Binding a bacterial DUF493 domain with a nanobody

This site on a bacterial DUF493 domain-containing protein poses a mixed chemical problem: greasy side chains lie among charged ones and polar backbone groups, and a binder must compensate for the water it strips from the polar parts.

Target: MIVLNGCRQKIEMSYPCSWVYKIIGREQEELRAAVAEVVQARECLVSLANSSSGGKYLCLDVELVVVSTEDREGQYLALKGHPAVVMVL

Starting nanobody: QVQLVESGGGLVQAGGSLRLSCAASGFTFSNYGFAWFRRAPGKEREFVAAISSSGGLTYYADSVKGRFTISRDHAKNTVSLQMNSLRPEDTAVYYCAARLARISFEIDEPNMDYWGQGTRVTVSA

Folding the sequences together gives this model.
């Protein structure tokens, strides 16, 4: 059973699978460099998403293949922990 | 010399299908990610679909998701765009683009290294 919101619940997923991280930052070049630093040798797709926060923030969609819940969550935390990353959605 | 040559465009009725092909030469095909862009009359060129160098990752614009499929054939050095359930708003010149894709495939238009000349698709009502 999947229970969402309010209680950091597990999402049942069929791995390996494609997953998209939405990464918020203030400077495009710094944010793209952060992605490269964090994902390193993993193949990924990177695209600039809508930057509708009045131009103060921008969002990158970073898609890559994750192989387990531990892998997916570890990648999330690594992205979230980078100084150039304001938020990961 | 690097070349990307699109083919398969033409006139089709709404609801129909077309398959575009992009023949790539002049570089090591497997090192490149590919994308399709399109330019409708009077509009800016827009992203349609992308495929990573391995073929393991694909990404689609919301307007084509579920109707279009990008694929690549490493034996033939071609990238294809299967376009189903075509609509008049899909009328455009379609461009194949390529980018060296090592750590990340930057799929936004300014990041592409090479562009084809385009193939015209016209979808009549």

All structures and binding outcomes here are computed, not measured. Numbering runs sequentially along each chain, without an antibody scheme. Mutated residues belong to the binder, and the partners they touch belong to the target. Each candidate is built on the working design, the best so far, and its mutations are kept only if it does better.

Problem: In CDR2, Ser54 hydrogen-bonds to Glu43. In CDR3, Asp108 forms a salt bridge with Arg32 and bonds to the Leu48 backbone. Do S54H and D108W improve complementarity?

Solution: No, predicted binding worsens greatly, with no reliable pose. Bulky rings probably cannot reproduce these close polar contacts.

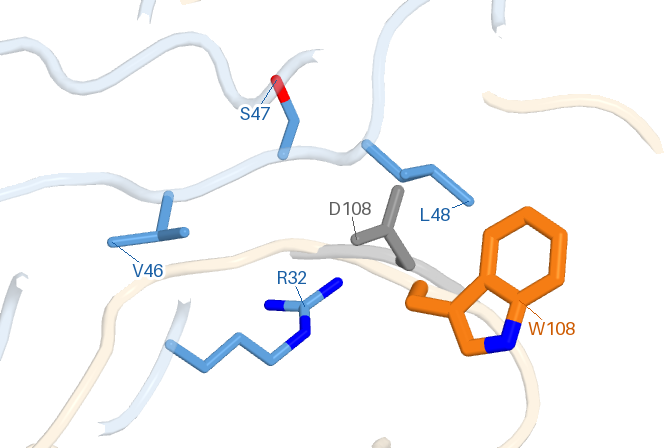
D108W overlaid on the earlier pose near target Arg32 and Leu48, with the old side chain gray, the new orange and the target blue. Only one of the repeated predictions is pictured each time, with dashes for its possible hydrogen bonds; the text follows the consensus of the predictions, so the two can differ.

Problem: Ser53 and Ser54 bond to Glu43, while Ile103 in CDR3 touches Gln40 and pairs backbones with Cys44. Might S53P, S54D and I103V weaken binding?

Solution: Yes, predicted binding is weaker and the pose uncertain. Proline's missing amide hydrogen and aspartate's charge may both suit Glu43 poorly.

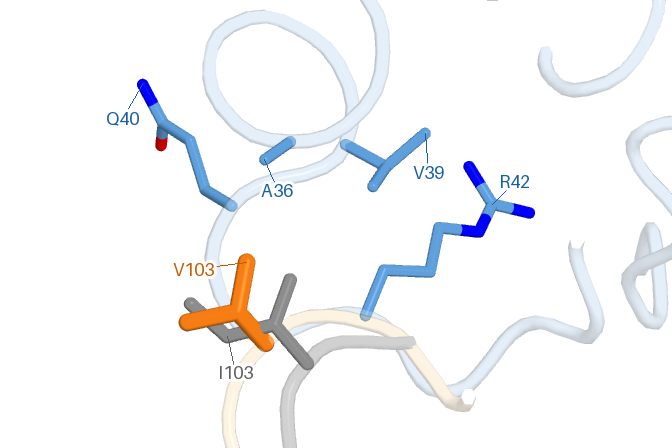
I103V near target Ala36 and Gln40.

Problem: Phe105 in CDR3 rests against Leu45 and pairs backbones with Cys44 and Val46. True or false: F105Y binds less well.

Solution: True, far less well in the model, which finds no dependable pose. The added hydroxyl may be costly to bury.

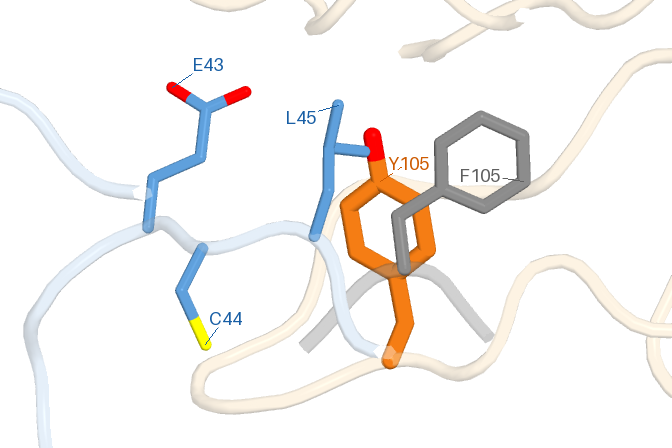
F105Y beside target Cys44 and Leu45.

Problem: Ser52 and Ser54 bond to Glu43, and Ser104 grazes Cys44 and Val46. Do S52R, S54Y and S104V improve the fit?

Solution: No, computed binding is much worse and placement doubtful. Large residues plausibly crowd Glu43, though no mutation is isolated.

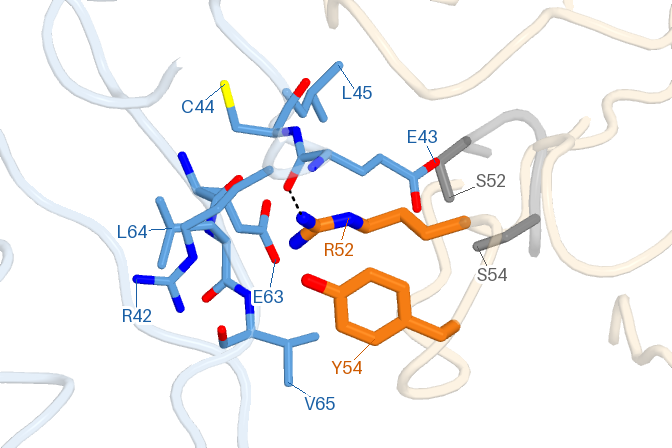
S52R and S54Y around target Glu43.

Problem: Glu106 forms a salt bridge with Arg32, while Ile107 touches Ser47 and pairs backbones with Val46. Would E106W and I107N make a weaker binder?

Solution: Yes, it is predicted to be weaker, with unresolved contacts. Losing a charge pair and a nonpolar contact could explain this.

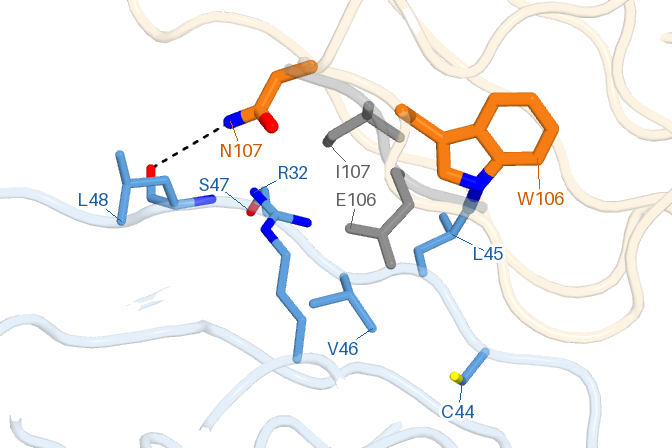
E106W and I107N near target Arg32 and Ser47.

Problem: Phe105 meets Leu45, and Asp108 holds Arg32 and Leu48. True or false: F105Y with D108Q falls short of the working design.

Solution: True, modelled binding declines. Without a trustworthy pose, it is unclear why the loss is smaller than with F105Y alone.

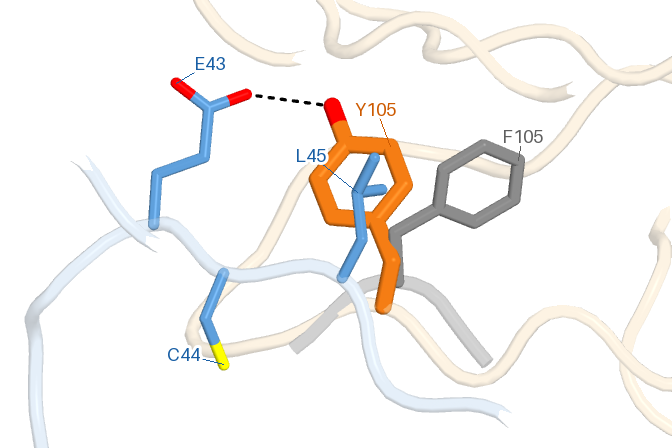
F105Y near target Glu43 and Leu45.

Problem: Thr58 in CDR2 skims Leu45 and Glu63, and Ile103 lies against Gln40. Do T58M and I103K improve complementarity?

Solution: No, predicted binding worsens and the pose is unsettled. Charged, flexible lysine may replace isoleucine's packing poorly.

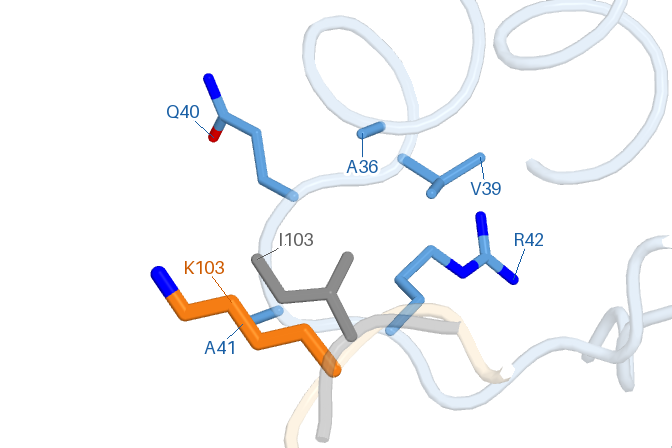
I103K near target Gln40 and Ala41.

Problem: Asn111 in CDR3 only brushes Arg32. Might N111Y weaken binding?

Solution: Not weaker; predicted binding is much stronger, and N111Y enters the working design. Tyr111 lies against Glu29 and Arg32 and hydrogen-bonds to both, so its longer reach probably fills a gap.

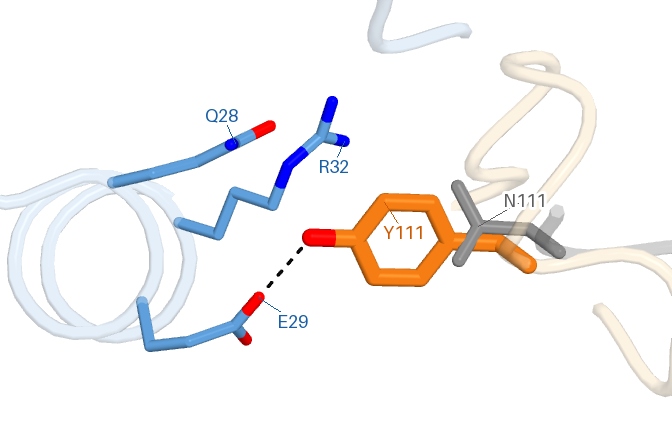
N111Y beside target Glu29 and Arg32.

Problem: Ile103 touches Gln40 and Ala41, while Glu106 and Tyr111 engage Arg32. True or false: I103G, E106Q and Y111D reduce binding.

Solution: True, computed binding drops sharply, leaving no clear pose. Removing two packing side chains and a salt bridge is the likely cause.

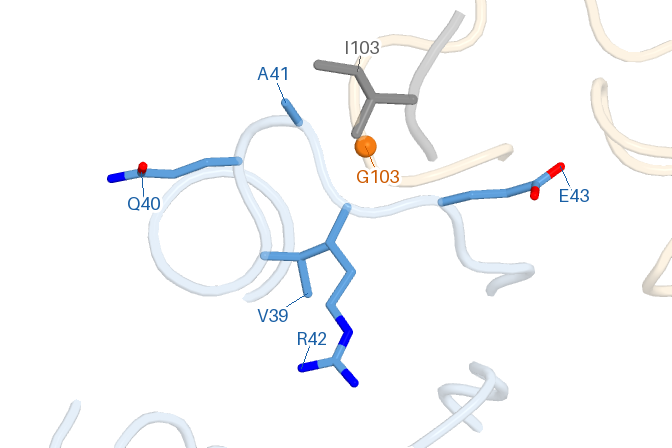
I103G beside target Gln40 and Ala41.

Problem: Gly56 in CDR2 grazes Glu43, Ser104 grazes Cys44 and Val46, and Ile107 touches Ser47. Do G56R, S104L and I107V improve the fit?

Solution: Yes, predicted binding improves, and all three are kept. Val107 adds contact with Leu45, and the binder's Tyr59 settles against Leu45, Ser47 and Asp61, although its Glu106 leaves Val46. Arg56 and Leu104 touch only lightly. Closer seating on the strand may explain the joint gain.

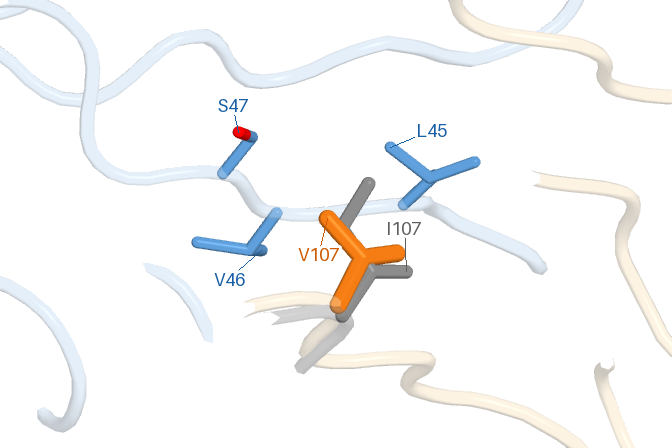
I107V beside target Leu45 and Ser47.

Problem: Ala50 in CDR2 scarcely reaches Leu45, and Tyr111 bonds to Glu29 and Arg32. Would A50L and Y111E make a weaker binder?

Solution: Yes, a far weaker one by prediction, with no secure pose. Glutamate sacrifices the ring and may repel Glu29, while leucine may crowd the interface.

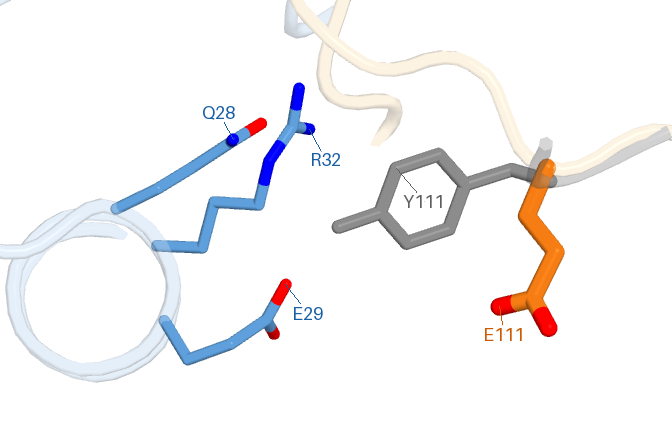
Y111E overlaid on the earlier pose near target Glu29 and Arg32.

Problem: Phe105 still rests on Leu45. True or false: F105Y weakens the current working design.

Solution: True, predicted binding again falls steeply. Tyr105 keeps the same contacts and the binder's Leu104 gains some, so contacts do not explain the loss. Stripping water from the hydroxyl remains a possible cost.

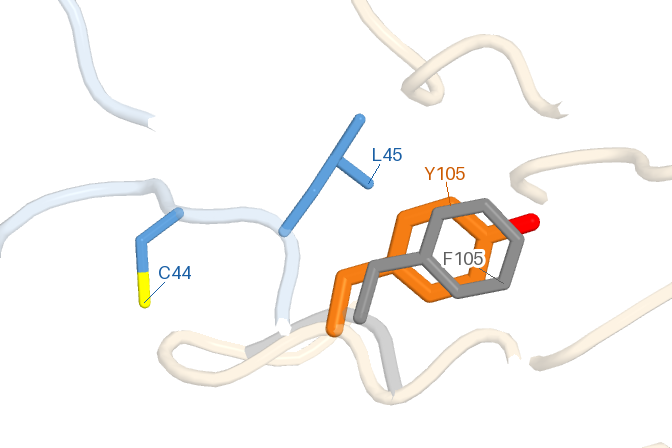
F105Y with target Cys44 and Leu45.

Problem: Ile103 touches Ala41 and bonds to the Cys44 backbone, while Phe105 covers Leu45. Do I103V and F105I improve complementarity?

Solution: No, modelled binding worsens. Ile105 preserves its backbone bonds, but Val103 shifts to Ala36 and loses the bond to Cys44. The binder's Tyr59 and Val107 also leave Leu45, suggesting a looser fit.

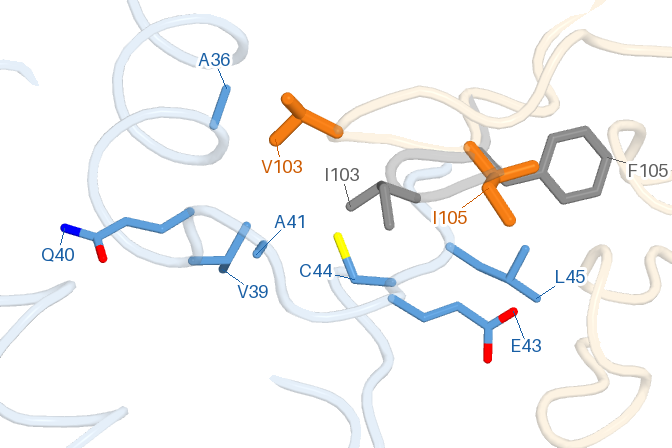
F105I and I103V near target Ala36, Cys44 and Leu45.

Problem: Ser54 bonds to Glu43, Leu57 in CDR2 spans Glu43 to Leu45 plus Glu63 and Leu64, and Asp108 holds Arg32. Might S54N, L57V and D108Y weaken binding?

Solution: Yes, expected binding is much weaker, with no convincing pose. Polar anchoring and broad packing probably suffer together.

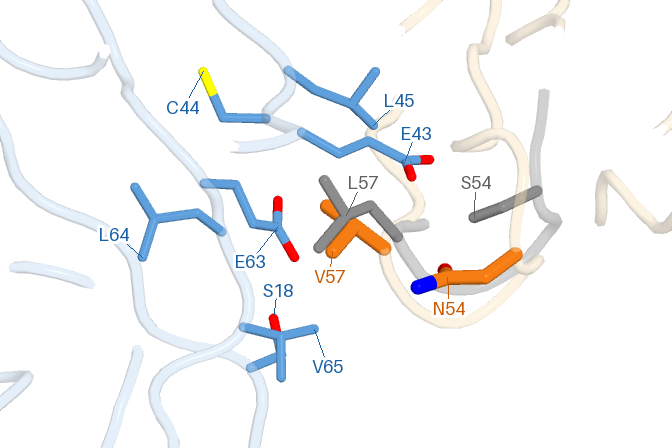
L57V and S54N near target Glu43, Leu45 and Glu63.

Problem: Asp108 engages Arg32, Ser47 and the Leu48 backbone. True or false: D108S binds less well.

Solution: True, the predicted loss is large. Ser108 makes no lasting contact, and the binder's Arg99 now sits near the like-charged Arg32. Aspartate seems to supply both reach and charge balance.

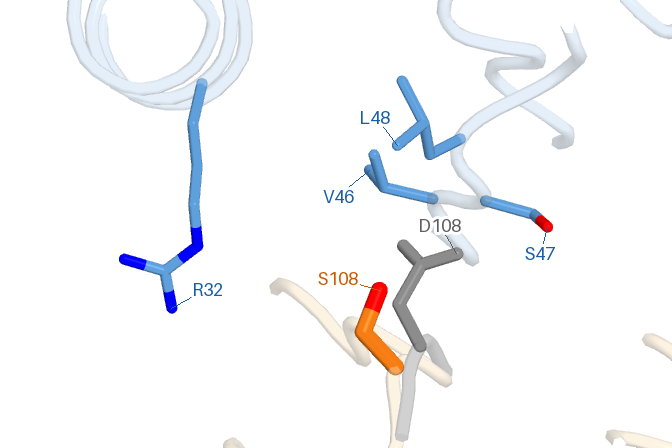
D108S near target Arg32, Ser47 and Leu48.

Problem: Ser54 bonds to Glu43, and Ile103 meets Ala41 and Cys44. Do S54D and I103L improve the fit?

Solution: No, computed binding worsens greatly and placement is uncertain. Aspartate probably repels Glu43, though leucine's different branching may contribute.

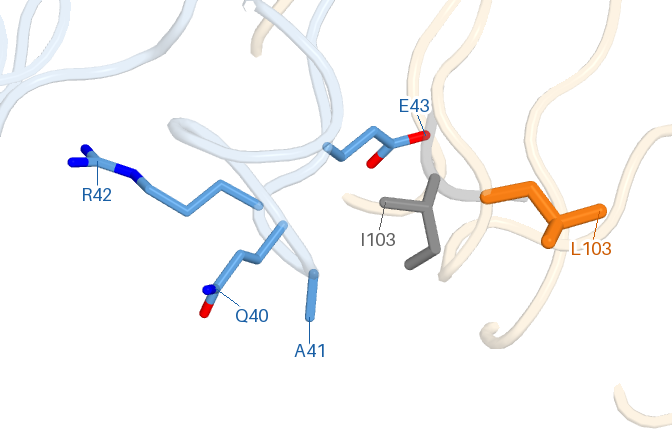
I103L near target Gln40 and Ala41.

Problem: Arg99 in CDR3 has no stable partner, while Tyr111 bonds to Glu29 and Arg32. Would R99K and Y111F make a weaker binder?

Solution: No, it is predicted to be stronger, and both mutations are kept. Phe111 stays against Arg32 without the hydrogen bonds, suggesting that the ring matters more than the hydroxyl. Lys99 makes no lasting contact but could help indirectly.

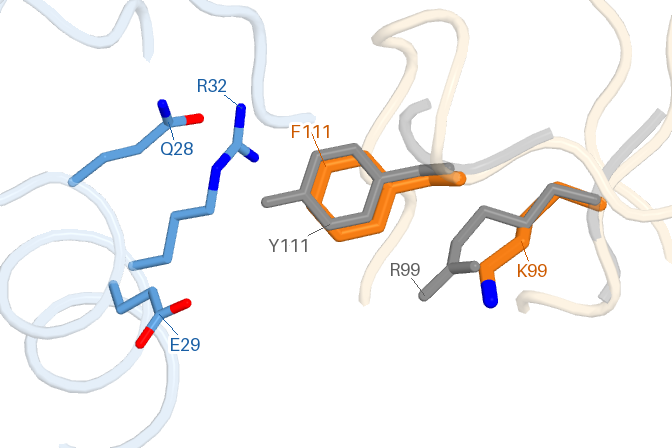
Y111F and R99K, with target Glu29 and Arg32.

Problem: Leu104 lightly touches Ala36, Cys44 and Val46. True or false: L104F reduces binding.

Solution: False, predicted binding is about equal, so leucine stays. Phe104 presses against those residues plus Val35 and Val39, but the binder's Ser54 loses a backbone bond to Glu43, perhaps offsetting the gain.

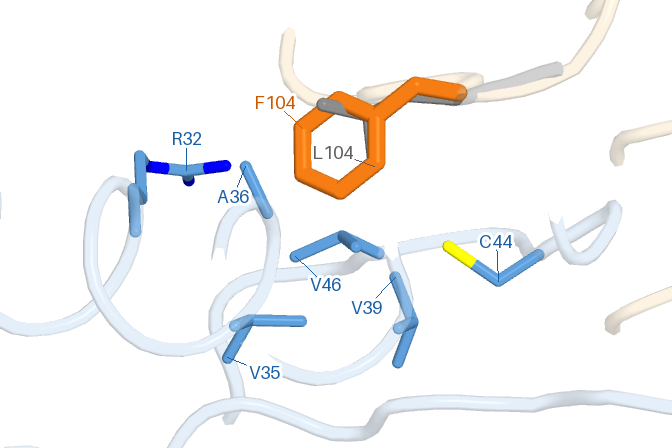
L104F among target Val35, Ala36, Val39 and Val46.

Problem: Val107 touches Leu45 and Ser47 and pairs backbones with Val46. Does V107E improve complementarity?

Solution: No, modelled binding is far worse, with no reliable pose. Burying a charge beside Leu45 probably disrupts the strand pairing.

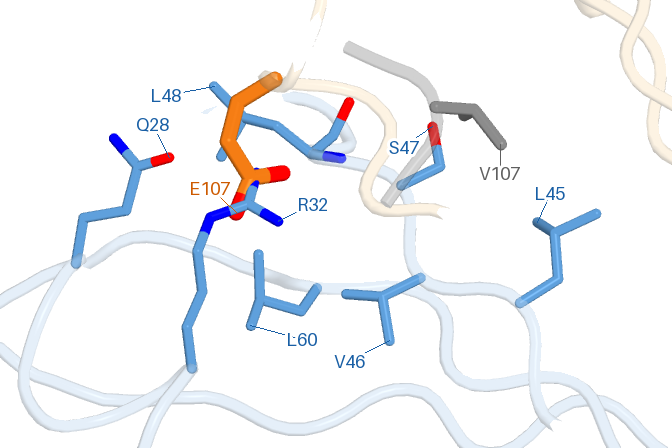
V107E overlaid on the earlier pose near target Leu45 and Ser47.

The best design carries G56R, R99K, S104L, I107V and N111F, and is predicted to bind far better than the start, in a confidently modelled pose.

Final nanobody: QVQLVESGGGLVQAGGSLRLSCAASGFTFSNYGFAWFRRAPGKEREFVAAISSSGRLTYYADSVKGRFTISRDHAKNTVSLQMNSLRPEDTAVYYCAAKLARILFEVDEPFMDYWGQGTRVTVSA

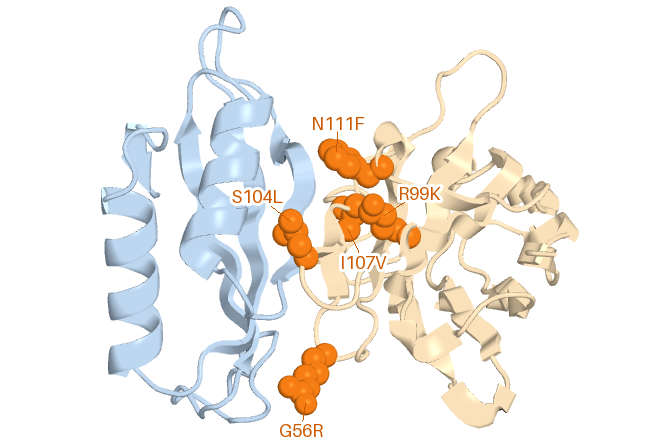
The final complex, with the target pale blue, the binder pale orange and side chains that differ from the start as orange spheres.

The predictions favor a CDR3 that pairs its backbone with the target strand at Cys44 and Val46, using nonpolar Ile103, Phe105 and Val107. Around the target's Arg32, they favor the acids Glu106 and Asp108 and an aromatic ring at binder position 111. In CDR2, they favor small hydrogen-bond donors, Ser52 and Ser54, facing the target's Glu43, with Leu57 and Tyr59 covering the neighboring strands. Binder position 104 accepts leucine or phenylalanine.

The clearest things to avoid are tyrosine at 105, glutamate at 107 and loss of the acid at 108. Bulky or acidic residues at 54, acids at 111 and replacements for Ile103 also look unfavorable, though that evidence comes only from combined mutations.